Mutating a minibinder against a cyanobacterial ParB N-terminal domain

The target was a ParB N-terminal domain-containing protein from Cyanophyceae, of which the sequence used here may be a single domain. The binder was a helical miniprotein of 94 residues.

Target sequence: MKLQTKLIAVKRINSSTARSSFSADEIEQVANLIVNAEGIINPIILRQHSLESYEVVDGHFEYHAAVRAKEISLLKGETVQAIILEPENEEILLEQVSILRRILLHHSHLQPHLP

Starting binder sequence: QTLLEEVLLPMYDQAQYLAEGKITTEEAYEILETYLESFAYEYELDGDEEAYLEYLFDLFLEFVEQEIANDPEELLEMSFEEFVEAFLAYAKAQ

Predicted starting complex, target first:
Amino acid sequence: MKLQTKLIAVKRINSSTARSSFSADEIEQVANLIVNAEGIINPIILRQHSLESYEVVDGHFEYHAAVRAKEISLLKGETVQAIILEPENEEILLEQVSILRRILLHHSHLQPHLP
Amino acid sequence: QTLLEEVLLPMYDQAQYLAEGKITTEEAYEILETYLESFAYEYELDGDEEAYLEYLFDLFLEFVEQEIANDPEELLEMSFEEFVEAFLAYAKAQ
């Protein structure tokens, strides 16, 4: 099975986190990068609830940056690239997410002021 | 058709933005072309299928411009299902 990203309207995505749980300066910085057409390197991982509704499973920071990007420019920030969890790929993708979070946690505690 | 519903939903979103004055017709088309590139990759669309979706986008923009010229408030009040019914009736009449 080949992993694919899908273009999802930001308005259709929900997150269990608040934007305020992230640095406002970092949100603004990444949002401006999205608007300038560089995009987000790491796709957001979503679970679909309906045709019109998705929930963030991983990438909450990227989601909030995308919401801010849409506020800055509807044209550039209307959509975001995402990976949709499906029965055949969910276990493998969630395992990958778990491993990557452990790697980032190790780097974060060594350099707590990284941008 | 699942693909058709997935295409119609972005079109509905652009119709809402157009009626609100938040984007231009050119910007709506650009956004829909970005969706088409994504759909073409995801569903492995051939050239005929892509051309059909382009034609559908052209009809959509014509329909929305007529609706906005007539009564943008009516367009803003449409649900997705009402939009689909109205647009498909328009497309059938062409």

The site mixed charged and greasy surface. On the target, K6 and L7 lay on a strand, followed by the positive pair K11 and R12. Nearby were a loop carrying L51 and E52, a helical patch of K70, L74 and L75, and then E78 and T79. The binder met this surface mainly with its first two helices.

Nothing was measured in a lab: all structures and outcomes were computer predictions. Each design was compared with the parent sequence, meaning the best one so far, and its mutations were carried forward only if it replaced that parent.

The first design, S38N in the binder's second helix, scored about level with the parent sequence. Serine had rested against target L7, and asparagine did the same. The slightly longer polar side chain appeared to fit without adding anything useful.

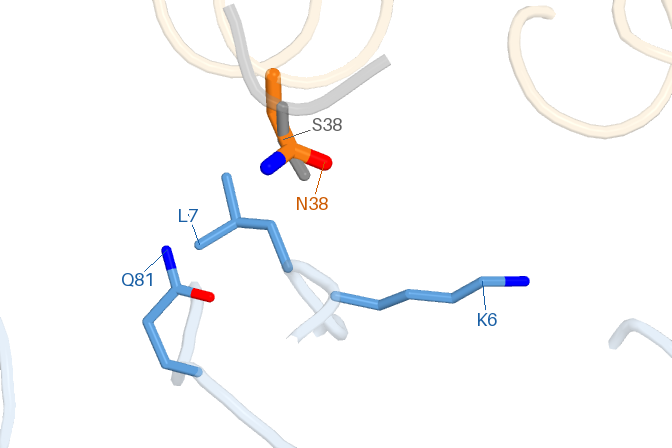
Binder S38N near target K6 and L7, with the old side chain in gray, the new one in orange and target residues in blue. The close-ups each come from a single predicted structure, whose polar contacts are dashed; the description keeps to bonds found in a majority of the models.

With E42K, further along that helix, predicted affinity decreased. The glutamate had lain against target K6 and formed a salt bridge with it, whereas lysine set one positive charge beside another. Binder E6 also lost its own salt bridge to K6. Repulsion was the likely cause.

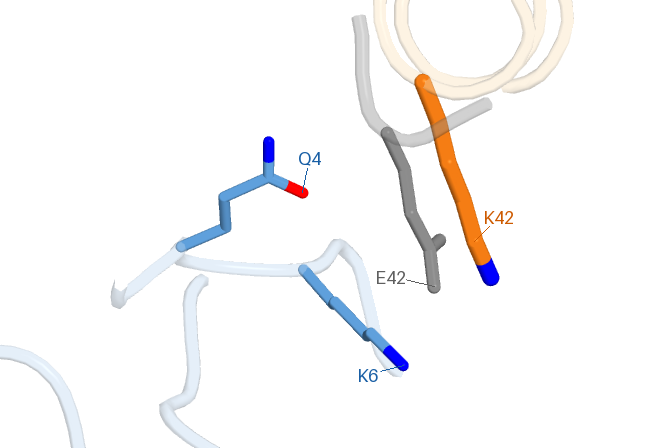
Binder E42K with target Q4 and K6.

D13Q and Y35V together made the binder far less likely to bind, by the model, which could no longer place it reliably. In the first helix, D13 had formed salt bridges with target K11 and R12, while Y35 in the second had covered target L7 and T79. Glutamine removed the charge and valine shortened the reach, so either could have been responsible.

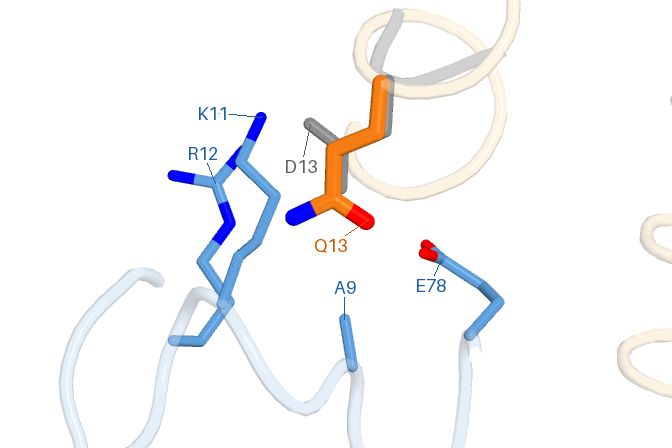
Binder D13Q, overlaid on the parent's pose, with target K11, R12 and E78.

A design combining D13Y, Q14N and E30L scored far below the parent sequence and had no dependable binding position. Tyrosine could not replace the charge pairing of D13 with target K11 and R12. Binder Q14 had only grazed target E78, and E30 had leaned on target L75. Loss of the aspartate was a plausible cause, though it was not tested alone.

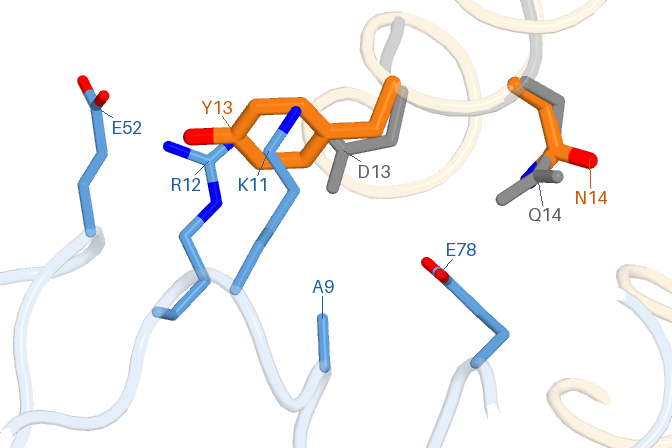
Binder D13Y and Q14N, overlaid on the parent's pose, with target K11, R12, E52 and E78.

Predicted affinity fell sharply for Y17N, E27Y and E30L, and the docking became uncertain. From the first helix, Y17 had hydrogen bonded to target K70 and E78 while laying its ring against L74 and E78. Asparagine offered much less surface. Binder E27 and E30 had both touched target L75, and making them more hydrophobic did not rescue the combination.

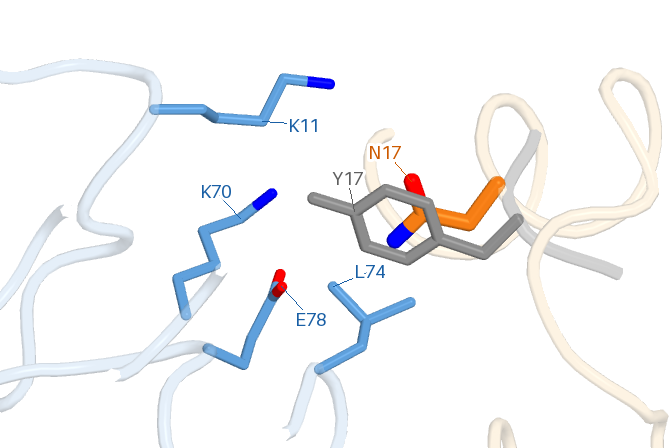
Binder Y17N with target K70, L74 and E78.

E27D, E42Q and E74K left predicted affinity essentially unchanged. D27 still reached target L75, and Q42 stayed against target K6 without the salt bridge. Binder position 74 had no consistent contact in either form. Elsewhere, binder K22 met target L74, and I31 left target E78. The result suggested that position 42 could do without a negative charge.

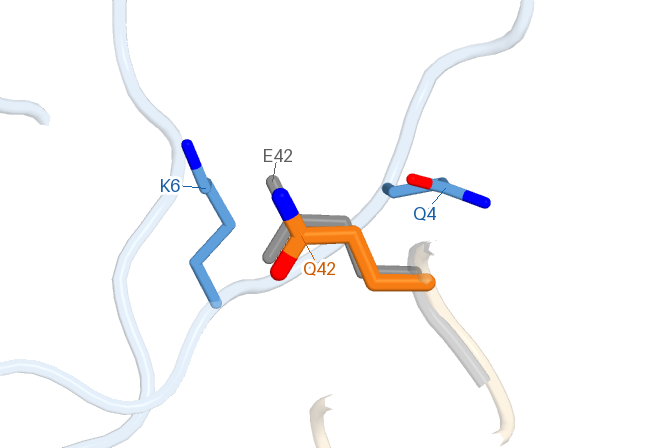
Binder E42Q with target Q4 and K6.

The combination of E5Y, Y12Q and S38L was much less likely to bind, by the model, and no trustworthy complex emerged. Binder E5 and Y12 had only brushed target L51 and R12, respectively, while S38 sat against target L7. A branched leucine may have crowded that strand, but the modest earlier contacts did not explain so large a drop.

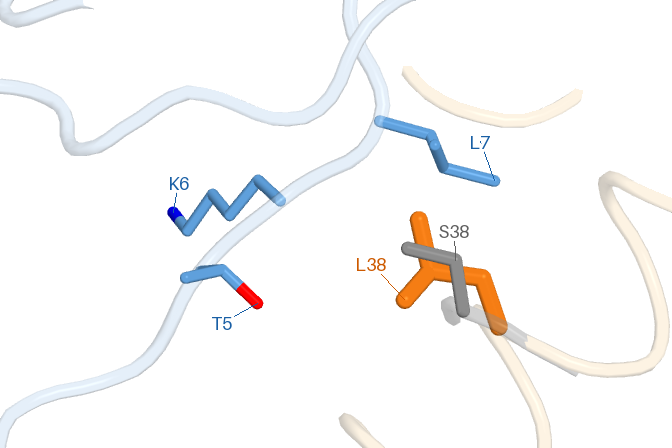
Binder S38L with target T5, K6 and L7.

Y17W alone scored far below the parent sequence, leaving the binder's placement unresolved. Tryptophan kept an aromatic surface but was larger and lacked the tyrosine hydroxyl. The spot among target K70, L74 and E78 therefore seemed to require a particular shape, which extra ring area could not supply.

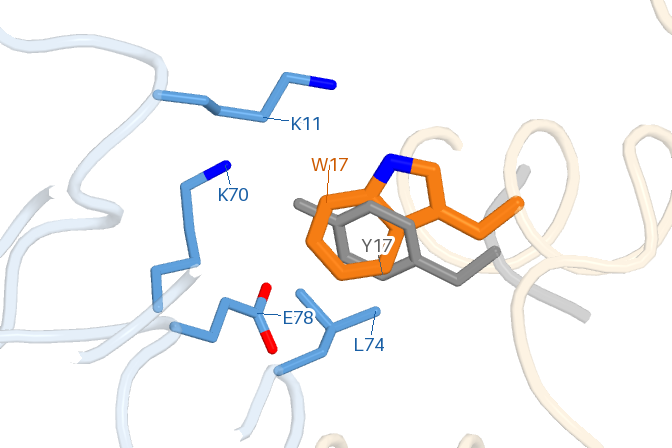
Binder Y17W with target K70, L74 and E78.

For Y17D, E27K and I31F, predicted affinity again decreased steeply, with no credible docked arrangement. Aspartate removed the ring from target L74 and could have brought negative charge close to target E78. Lysine reversed a binder charge beside target L75, and phenylalanine added bulk where I31 had fitted against L75 and E78. Their effects could not be separated.

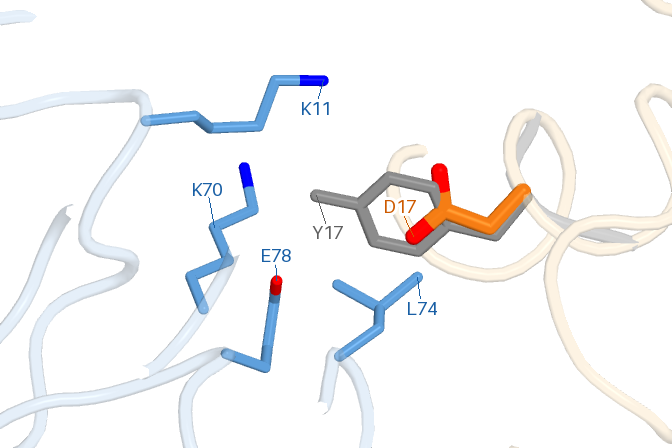
Binder Y17D, overlaid on the parent's pose, with target K70, L74 and E78.

I23V, in the loop between the binder's first two helices, scored much the same as the parent sequence. Valine preserved the hydrophobic contact with target L74, so the additional carbon of isoleucine apparently contributed little.

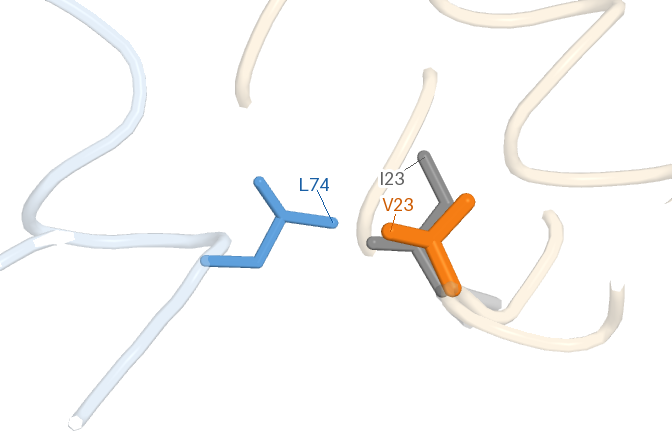
Binder I23V with target L74.

I23L, at the same position, scored above the parent sequence and replaced it. Leucine also lay against target L74, and the contact changes appeared elsewhere. Binder Q1 reached target L51, and a hydrogen bond to target E78 passed from binder Y17 to Y35. Moving the branch point of the side chain may have let the binder settle a little differently.

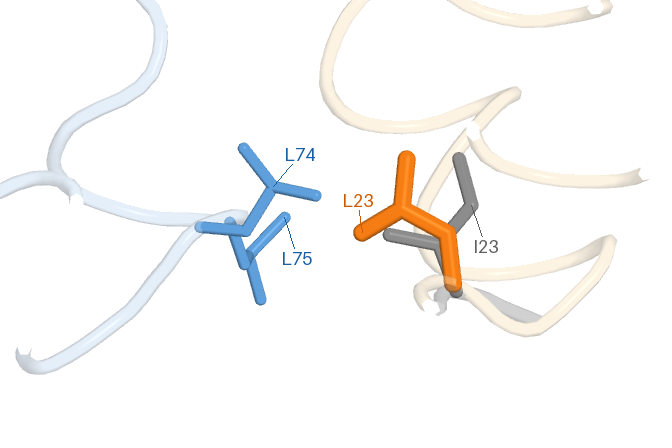
Binder I23L with target L74 and L75.

Y17P, made on this new parent, was far less likely to bind, by the model. Proline hardly reached target L74 and lost tyrosine's contacts with K70 and E78. Binder Y35 also lost its contact with target L7 and its hydrogen bond to E78. New contacts from binder D13 to target K11 and from Q14 to E78 did not compensate. Besides removing the ring, proline may have distorted the helix.

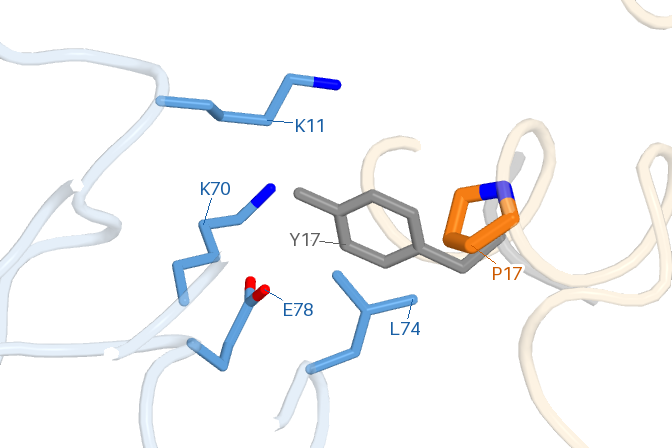
Binder Y17P with target K70, L74 and E78.

I31M with Y35L produced a large decrease in predicted affinity. Methionine retained the contacts of I31 with target L75 and E78. Leucine, however, made no lasting contact where Y35 had covered target L7 and T79 and hydrogen bonded to E78. That pointed to the missing tyrosine, although the two mutations were not isolated.

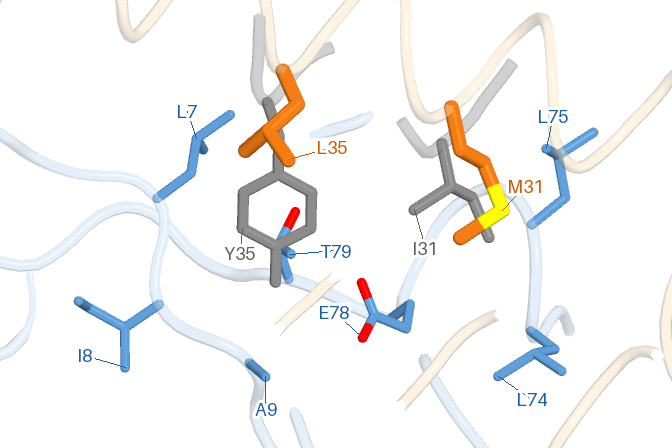
Binder I31M and Y35L with target L7, L75, E78 and T79.

D13F, E42A and F80I scored far below the parent sequence, and the model settled on no convincing complex. The first two mutations removed salt bridges, from D13 to target K11 and R12 and from E42 to target K6. F80, in the fifth helix, had only skimmed target L51 and E52. Since a design with neutral Q42 had been tolerated, D13 was the stronger suspect.

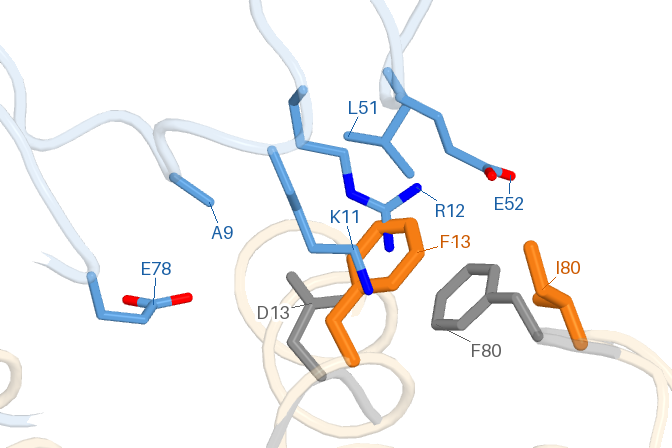
Binder D13F and F80I, overlaid on the parent's pose, with target K11, R12, L51 and E52.

With Q1Y, I31V and T34R, predicted affinity increased, and this design became the parent sequence. At the binder's N-terminus, glutamine had touched target L51, whereas tyrosine spread across Q48, S50 and L51 and hydrogen bonded to the L51 backbone. In the second helix, R34 exchanged threonine's contact with target L7 for hydrogen bonds to T79 and the backbone of L75, a job suited to its long reach.

V31 made only faint contact with target L75 and E78, perhaps leaving room for the arginine. Binder K22 and L23 gained contacts with target L74 and L75, respectively, while binder E30 came near the like charge of target E38. The gain belonged to the mutations as a group.

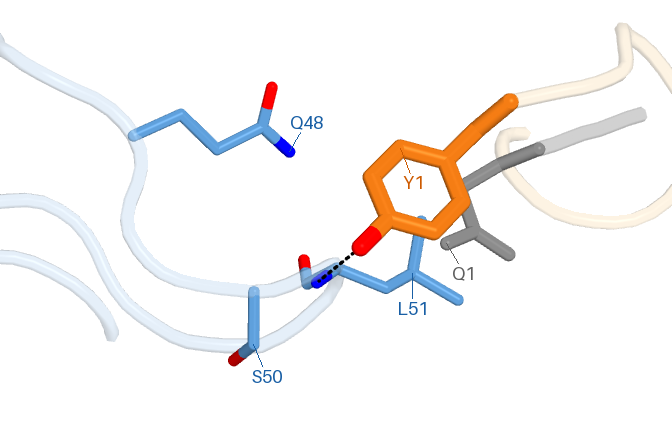
Binder Q1Y with target Q48, S50 and L51.

P10A and E42N yielded a design that was more likely to bind, by the model, and both were carried forward. N42 gave up the salt bridge to target K6 but stayed against it, lay along Q4, and hydrogen bonded to Q4 and the backbone of T5. A short amide seemed well suited to this exposed stretch of chain. Binder position 10 made no persistent contact before or after, though alanine may have steadied the first helix. Binder E5 gained contact with target L51 and Q14 hydrogen bonded to target E78, while Y35 lost hydrogen bonds to E78 and the target A9 backbone.

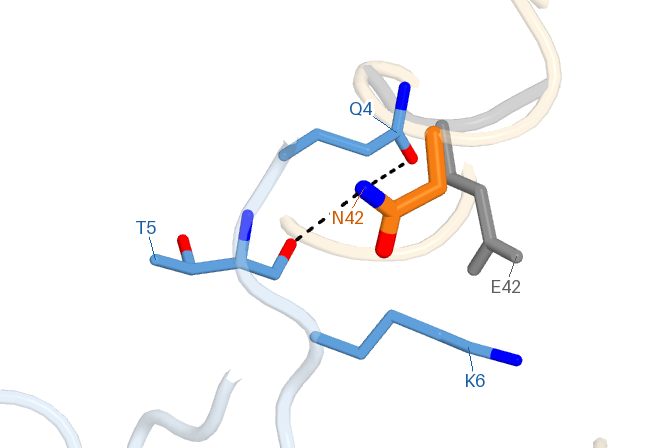
Binder E42N with target Q4, T5 and K6.

Y1T, Q14P and E27I scored well below that parent sequence, a large loss. T1 still touched target L51 and hydrogen bonded to Q48, but gave up the S50 contact and the bond to the L51 backbone. P14 lost the hydrogen bond to target E78 and put a proline within a helix, while I27 remained against target L75. Binder K22 and L23 slipped from target L74 and L75, respectively, and S38 lost a hydrogen bond to the target L7 backbone. A new backbone hydrogen bond between binder N42 and target Q4 did not offset these changes.

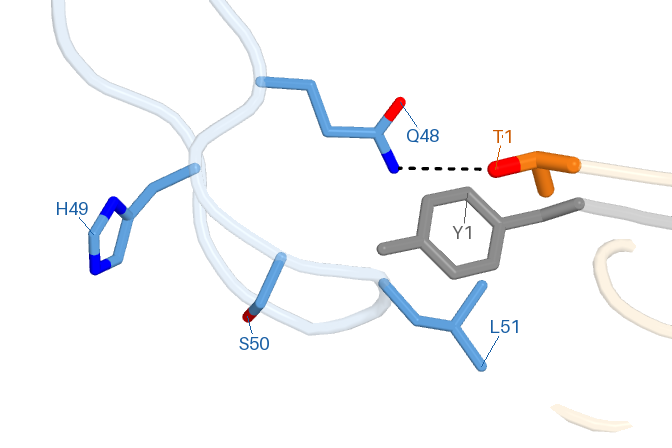
Binder Y1T with target Q48, S50 and L51.

The best design overall carried Q1Y, P10A, I23L, I31V, T34R and E42N. It scored far above the starting binder, and its interface was predicted with confidence.

Final binder sequence: YTLLEEVLLAMYDQAQYLAEGKLTTEEAYEVLERYLESFAYNYELDGDEEAYLEYLFDLFLEFVEQEIANDPEELLEMSFEEFVEAFLAYAKAQ

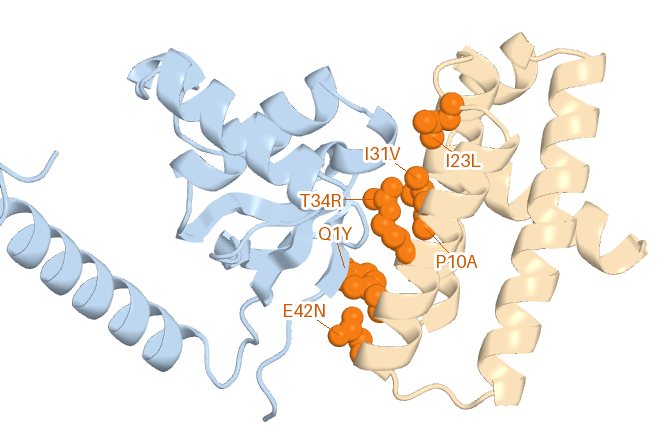
The final complex, with the target in pale blue, the binder in pale orange and side chains that differ from the start as orange spheres.

For this target, the predictions favored an acidic residue at binder position 13 facing target K11 and R12, tyrosine at 17 against L74 and E78, and tyrosine at 35 over L7 and T79. The evidence was most direct for Y17, whose hydrogen bonds had gone by the final design, suggesting that the fit of its ring mattered most. D13 and Y35 were only ever replaced alongside other mutations.

Around that core, the predictions preferred leucine at binder position 23 beside target L74 and L75, and accepted a small polar residue at 38 against L7. They also favored combinations with side chains able to reach the target's backbone: tyrosine at 1 by L51, arginine at 34 by L75 and asparagine at 42 by T5. They argued against a positive charge facing target K6, against removing the charge at 13 or the ring at 35, against either shrinking or enlarging Y17, and against introducing proline into the binder's first helix.